Side-chain swaps in a minibinder against an IscA-like protein

The target is an IscA-like FeS cluster assembly protein from Oscillatoriales: MIHLTQSATNEVLRQQSRKNDSNLLFRLGVKSGGCCDWVYTFSLEPSATANDGVYQCGSIKIVIDSHSAPYLEGLTLDYSEDLMGGGFRFDNPNAAKTCSCGHSFVRKS

The starting design is a helical minibinder of 80 residues: SREFWRNNREFQRAYREFERLRREFPRGEVRRMLEELVRINQEAAAALRAHPESDMMRSELEFLERNLAILREALRRLAQ

Modelled complex:
């Protein structure tokens, strides 16, 4: 199950509003690469596909493809605009190591 | 310079935070704090530069790059 903090929810809603479409789905995923093995991806999309899991988190519909799903199980997504913050922050129980910024990680074995 | 801070609302907010830190903490501690924040934002930006897959991710990258500009200017001014 994915959890969004209120701050993360607010940022997703802000991004939906900028596109004038409050029904956009929030896609979360992973791709290989970066300084750690995996990098988080995030986007707003109009629809899901057959390979997607679709999850309601408050007012946000989240889509995660079947490849990404085991990497993201139990994730808490947070967001900060503060000078200390660095934008989206990913608290991932599947990570053995996370960069201090939280945007990339090494998966637990 | 002060004009860098004055001409941007985001920079004005950051300038007030920086001035508070300078008043409340020794210069060495402020410098270490700013250096850590630079490192955090640099790592996030690097991850996003490797995979600029979406408008949302590009927006996040732009936010982080603004933070870095602010933090680096604060460090420059602290070093005198």
């Amino acid at each position: 199950m994915i959890h969004l903090t209120q701050s993360a929810t607010n940022e997703v809603l802000r991004q939906q509003s900028r596109k004038n479409d409050s029904n956009l789905l929030f896609r979360l995923g992973v791709k290989s690469g970066g300084c750690c093995d995996w990098v988080y991806t995030f986007s707003l999309e109009p629809s899901a596909t057959a390979n997607d899991g679709v999850y309601q988190c408050g007012s946000i519909k989240i889509v995660i493809d079947s490849h990404s799903a085991p990497y993201l199980e139990g994730l808490t997504l947070d967001y900060s605009e503060d000078l200390m913050g660095g934008g989206f922050r990913f608290d991932n129980p599947n990570a053995a190591k996370t960069c201090s910024c939280g945007h990339s990680f090494v998966r637990k074995s | 310079s002060r004009e860098f801070w004055r001409n941007n609302r985001e920079f004005q907010r950051a300038y007030r935070e920086f001035e508070r830190l300078r008043r409340e903490f020794p210069r060495g501690e402020v410098r270490r704090m700013l250096e850590e924040l630079v490192r955090i934002n640099q790592e996030a930006a690097a991850a996003l530069r490797a995979h600029p897959e979406s408008d949302m991710m590009r927006s996040e990258l732009e936010f982080l790059e603004r933070n870095l500009a602010i933090l680096r200017e604060a460090l420059r001014r602290l070093a005198q």

The site on the target spans strands bearing V39, F42 and F88, a helix presenting Q15, R18 and K19, and two loop regions. One runs from S80 to G87, with exposed L83 and M84 followed by a run of glycines, and the other carries S100, C101 and H103. The binder meets this surface mainly with its third and fourth helices and the loop between them. All structures and outcomes in this ranked series of variants are computed, not measured.

The first trial swaps E to R at position 43, in the third helix, and makes for a binder of much the same predicted strength. Either side chain hydrogen-bonds to the target's S100 and rests against C101, so the sign of the charge seems to matter little. The starting design remains the current lead.

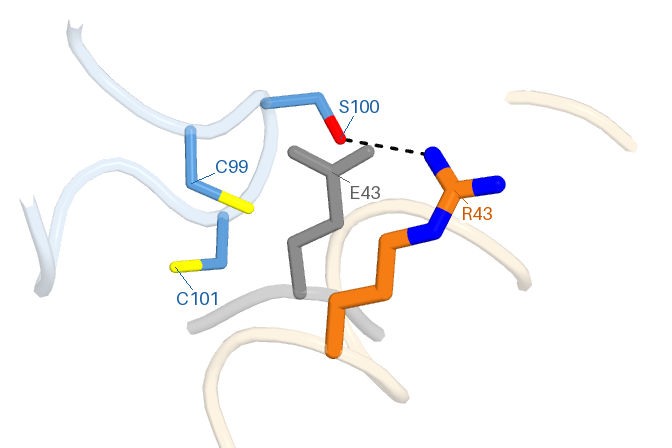
E to R at position 43 near target C99, S100 and C101, with the old side chain gray, the new one orange and target residues blue. Dashes in these pictures mark polar contacts in a single prediction; the text follows the consensus of the predictions, so the two can differ.

With E to D at position 53, in the binder's connecting loop, the grip on the target is expected to hold. The shorter acid gives up close packing against the target's K31 but keeps the salt bridge to it. The swap is not kept.

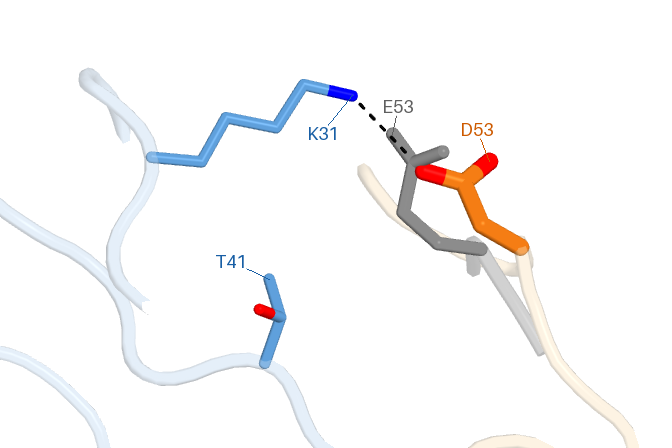
E to D at position 53, beside target K31 and T41.

The model suggests that I to M at position 40, in the third helix, leaves recognition about the same. Isoleucine only grazes the target's S100 and C101, and the more flexible methionine adds just a glancing approach to R89. The current lead stands.

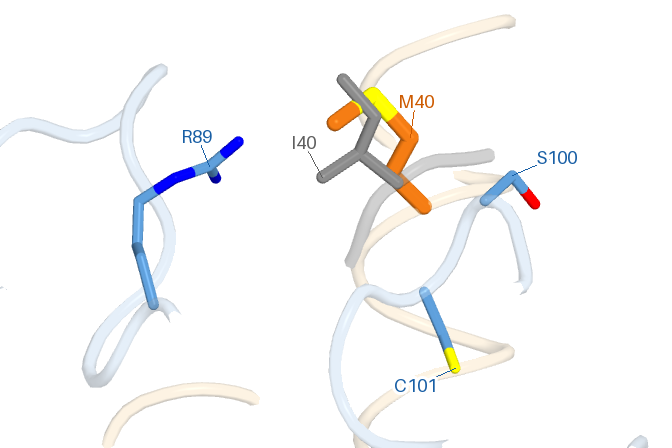
I to M at position 40, with target R89, S100 and C101.

Swapping E to Q at position 53 makes for an essentially unchanged binder in the prediction. The neutral amide loses the salt bridge to the target's K31, while the binder's H51 settles against that lysine. The charge pair appears dispensable here, but the current lead keeps its glutamate.

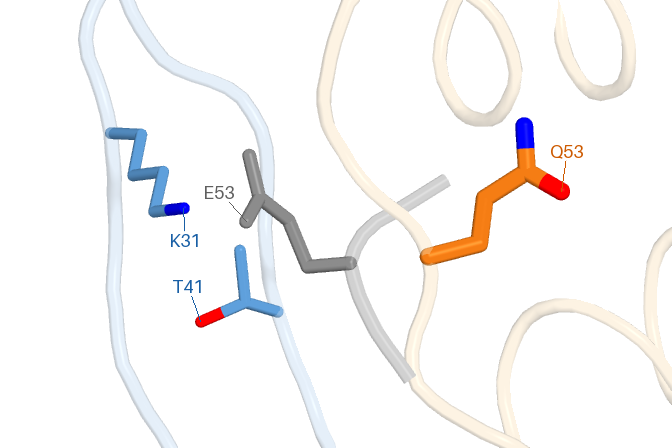
E to Q at position 53, beside target K31 and T41.

With N to S at position 41, in the third helix, the modelled hold stays as it is. Asparagine merely brushes the target's L83 and G86, so little is apparently lost when the smaller serine finds no lasting partner. This swap is also set aside.

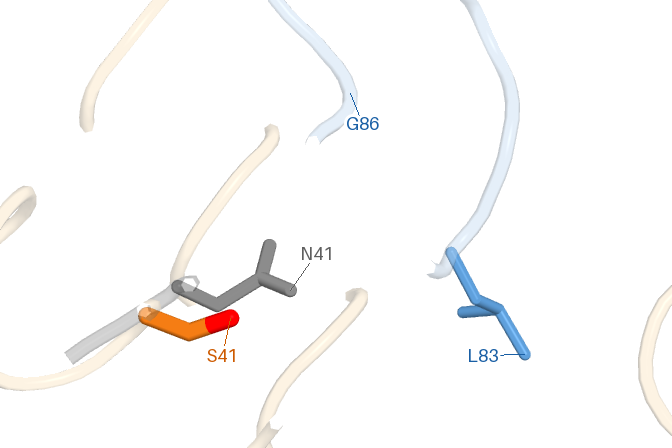
N to S at position 41, with target L83 and G86.

The model suggests that E to Y at position 60, in the fourth helix, enhances recognition. Like the glutamate, tyrosine lies against the target's F42, G87 and F88 and hydrogen-bonds to the F88 backbone, but it also reaches H103 with both packing and a hydrogen bond. An aromatic ring with a polar tip plausibly suits these aromatic surroundings better than a charged acid. Among other shifts, the binder's R13 meets target L83, and its F18 meets M84. This variant becomes the current lead.

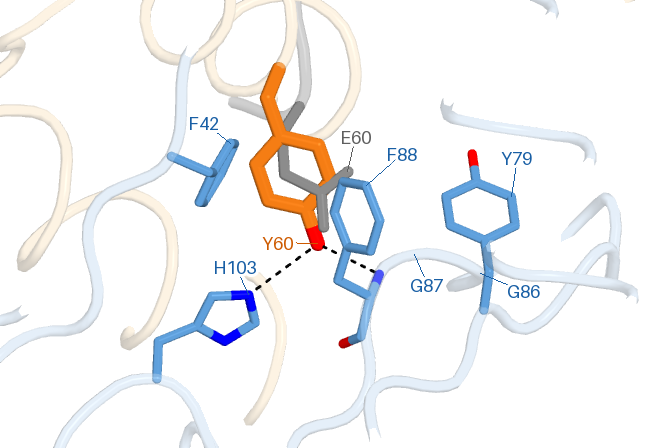
E to Y at position 60, among target F42, G87, F88 and H103.

Swapping M to N at position 57, early in the fourth helix, makes for a far worse predicted binder. Methionine lies across the target's strand residues T41 and F42, and with asparagine the binder can no longer be placed reliably. A short polar amide is probably a poor substitute for that nonpolar cover, and the methionine stays.

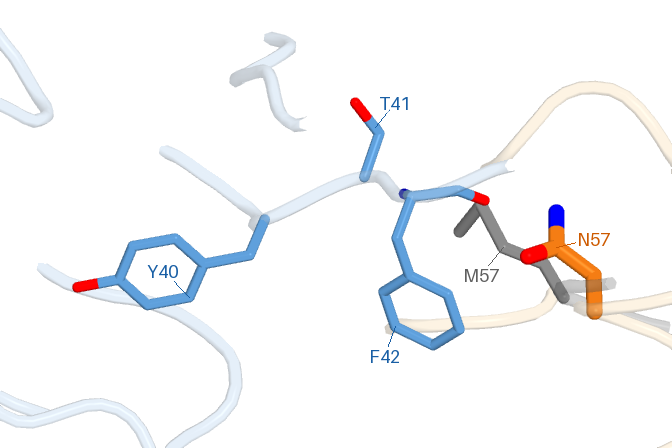
M to N at position 57, with target Y40, T41 and F42.

When D to E at position 55 and M to N at position 56 are both present, the hold is predicted to loosen greatly. In the current lead, these fourth-helix residues do different jobs: D55 forms a salt bridge with target K19, and M56 nestles among target Q15, F26, F42, S43, L44 and F88. The variant has no dependable bound arrangement and is dropped. Placing an amide in a largely hydrophobic pocket is a likely cause, though this trial alone cannot separate the swaps.

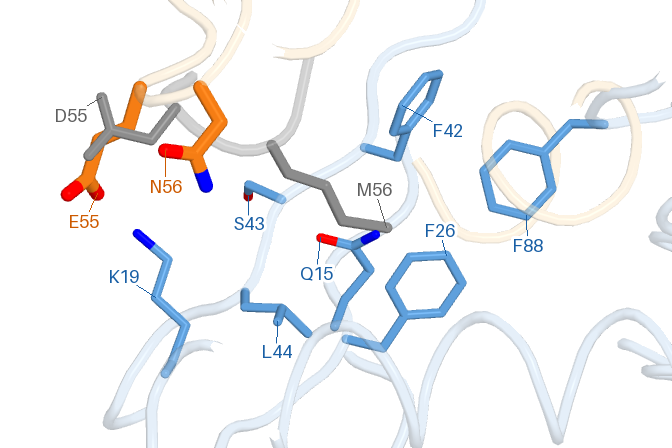
D to E at position 55 and M to N at position 56, laid onto the earlier design's pose, with target K19, F26, F42, L44 and F88.

The model suggests that R to E at position 13 with F to H at position 18, both in the second helix, hinders recognition. The old residues touch the target's L83 and M84 respectively, and neither replacement keeps a stable contact. The binder shifts, bringing its L37 against that pair while its A44 and L48 leave target H103. Neither swap can be blamed alone, and neither is kept.

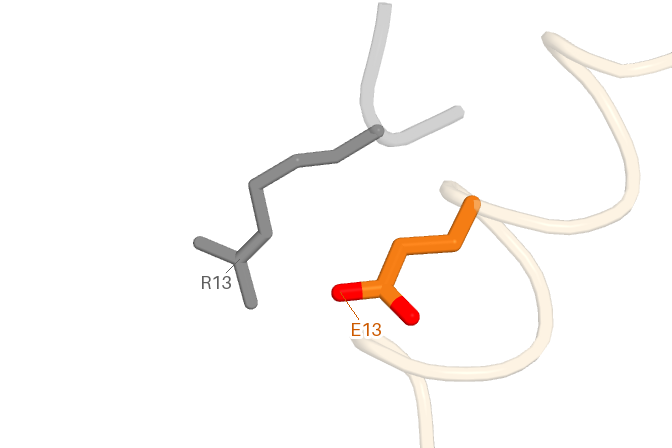
R to E at position 13, with the old binder laid onto the new pose and no target residue near enough to draw.

Swapping F to T at position 63, in the fourth helix, makes for a binder predicted to be about as good. The phenyl ring covers the target's G86 and G87, whereas threonine only skims Y79 and G86. A new contact between binder L21 and target L83 may offset the loss. The current lead retains phenylalanine.

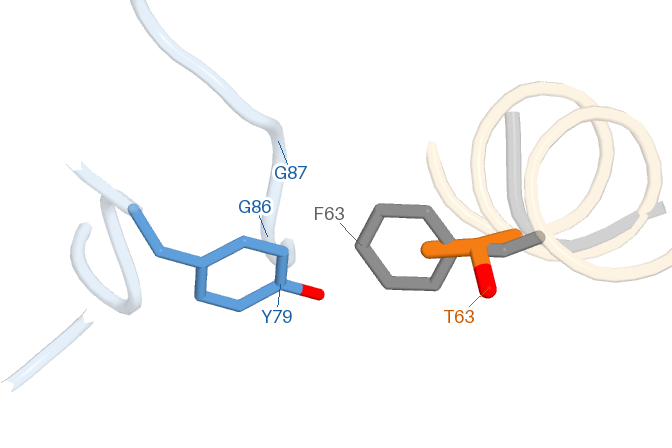
F to T at position 63, with target Y79, G86 and G87.

With D to E at position 55 alone, the computed grip holds, and the current lead is unchanged. The longer acid hardly reaches the target's K19, so that salt bridge seems expendable. This points to the swap at position 56 as the source of the earlier pair's large loss.

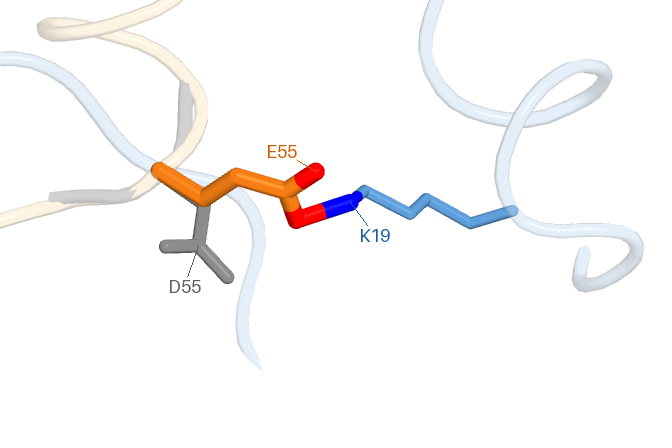
D to E at position 55, beside target K19.

The model suggests that E to N at position 53 with F to H at position 63 hinders recognition. Asparagine loses the pairing with target K31, and histidine trades the cover of G86 and G87 for faint contact with D82 and G86. The binder's R13 and F18 also leave target L83 and M84. The cost cannot be assigned to either swap, and both are discarded.

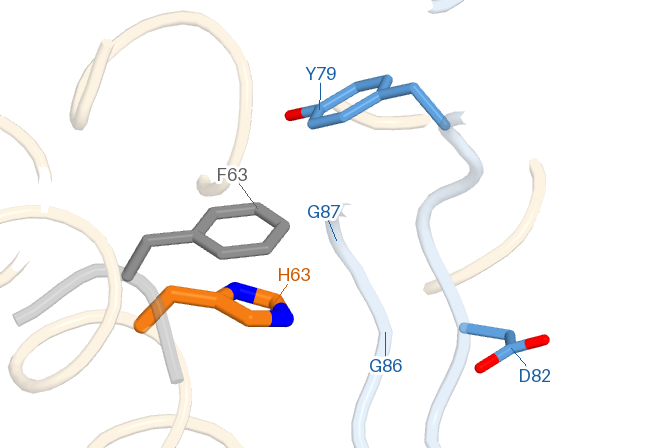
F to H at position 63, with target Y79, D82, G86 and G87.

Swapping L to Q at position 37, in the third helix, makes for a better predicted binder. Leucine scarcely meets the target's M84 and G85, while glutamine rests against M84 and hydrogen-bonds to the G85 backbone. Glycine leaves the main chain accessible, which may be why an amide suits this spot. The binder's E17 also gains hydrogen bonds to the backbone of target L83 and M84, as nonpolar contacts there rearrange. The swap joins Y60 in the current lead.

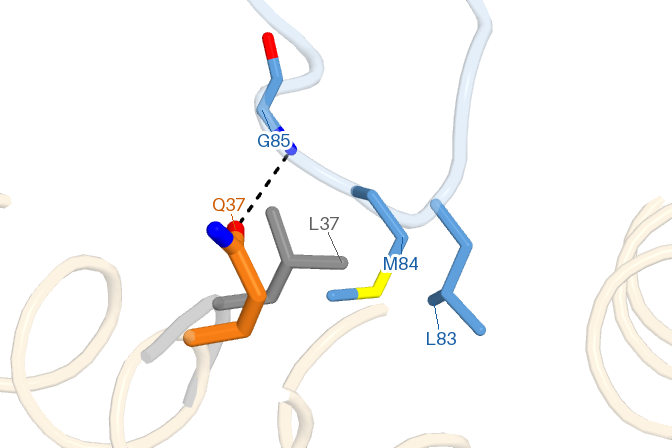
L to Q at position 37, with target L83, M84 and G85.

With F to H at position 63 alone, made on this newer lead, the hold is expected to stay about level. Histidine exchanges the ring's packing for a hydrogen bond to the target's G86 backbone, and the binder's N67 gains one too, while its E17 loses its backbone bonds. Gains and losses appear to cancel, and the swap is not carried forward.

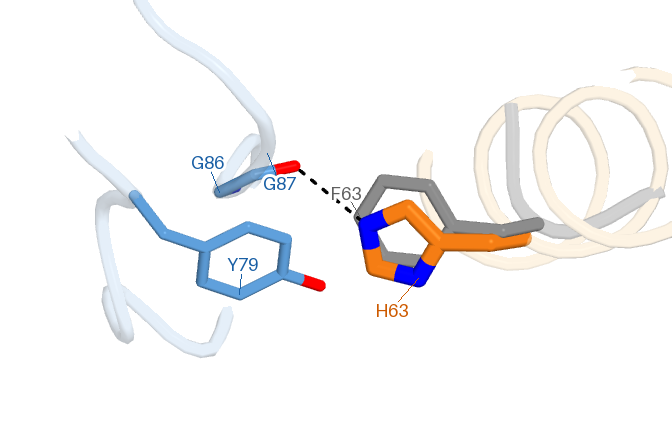
F to H at position 63, with target Y79, G86 and G87.

The model suggests that A to I at position 47, in the third helix, enhances recognition. Alanine hardly reaches the target's G34 and V39, whereas isoleucine presses against both V39 and H103. The larger nonpolar group probably fills space left open between strand and loop, and it enters the current lead.

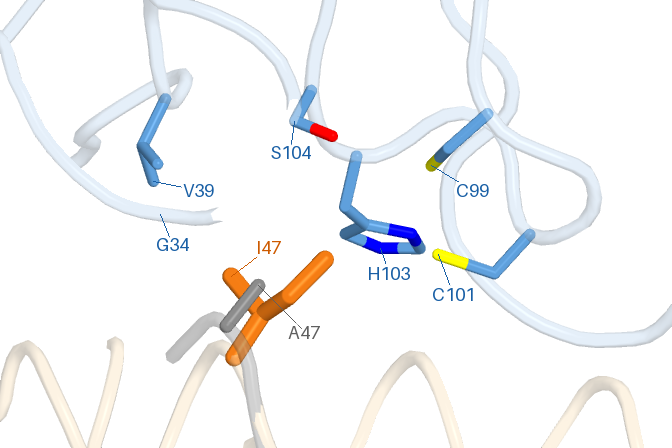
A to I at position 47, with target G34, V39, C101 and H103.

Together, A to I at position 44 and N to Q at position 67 make for a better binder in the prediction. On the third helix, isoleucine meets the same target residues as alanine, C101 and H103, with more nonpolar surface to offer. On the fourth, glutamine hydrogen-bonds to the backbone of target D82, where the shorter asparagine has no regular partner. Either swap or both may be responsible, and both pass into the current lead.

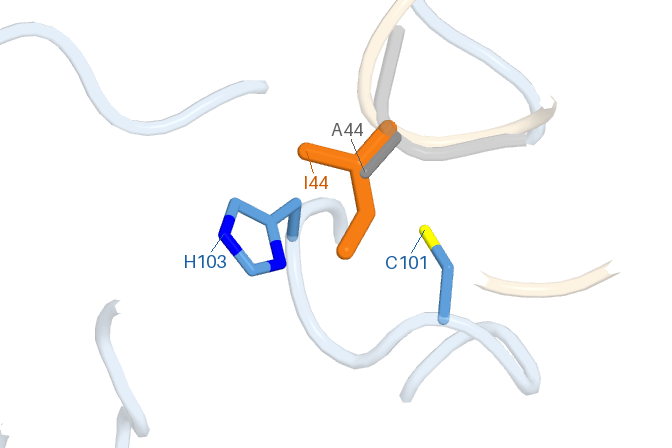
A to I at position 44, beside target C101 and H103.

When S to D at position 54 and F to N at position 63 are both present, the modelled hold loosens. In the binder's loop, aspartate still touches target S43 but lacks serine's hydrogen bond to the F42 backbone, perhaps because a carboxylate cannot donate one. Asparagine leaves the target's G86 and G87 and only brushes Y79. Either loss could matter, and the current lead stands.

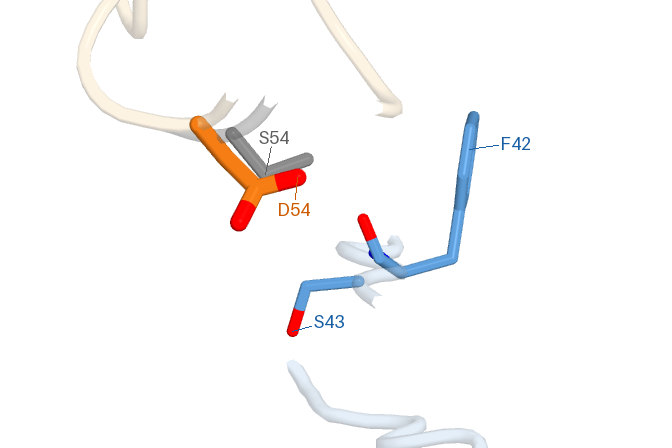
S to D at position 54, beside target F42 and S43.

The model suggests that F to I at position 63 hinders recognition, so the swap is not kept. Isoleucine gives up the target's G86 and G87 for marginal contacts with E11, R14 and Y79. A flat ring may fit over glycines better, but threonine is also branched and is tolerated in an earlier lead, so these contacts do not fully explain the result.

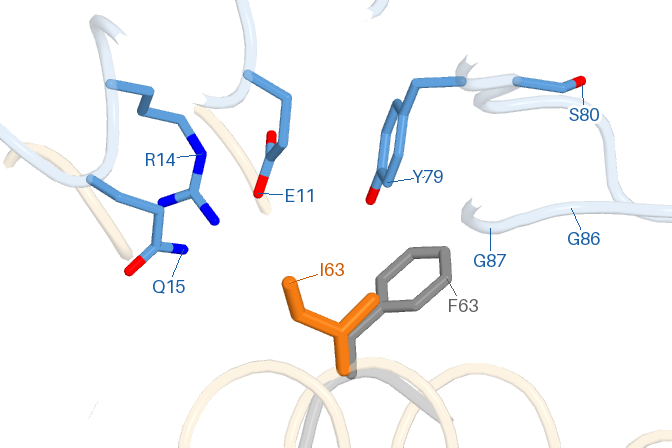
F to I at position 63, with target E11, R14, Y79, G86 and G87.

The best design overall carries Q37, I44, I47, Y60 and Q67. It has a confidently modelled interface and is predicted to bind far better than the start.

Its sequence is: SREFWRNNREFQRAYREFERLRREFPRGEVRRMLEEQVRINQEIAAILRAHPESDMMRSYLEFLERQLAILREALRRLAQ

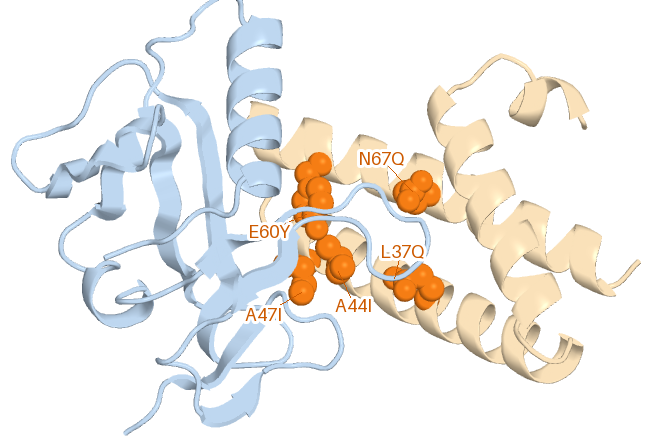
The whole final complex, with the target pale blue, the binder pale orange and the side chains that differ from the start as orange spheres.

Against this target, the predictions favor a nonpolar center in which binder M56 fills the pocket by target F26, F42 and L44, and binder M57 covers T41 and F42. Position 60 does better with an aromatic ring that can hydrogen-bond, linking target F42, F88 and H103. On the third helix, they favor a bulky nonpolar residue at 47, against target V39 and H103, and an amide at 37 that reaches the G85 backbone. Isoleucine at 44 and glutamine at 67 are supported only as a pair.

The charge at binder position 43 and the salt bridges from 53 and 55 appear individually negotiable, and positions 40 and 41 accept the swaps tried. Phenylalanine is the safest choice at 63, although threonine and histidine are each tolerated alone. The predictions disfavor isoleucine there, as well as the binder combinations E13 with H18, N53 with H63, and D54 with N63. Above all, they argue against a short polar side chain in place of the methionine at 57 and, by inference, at 56.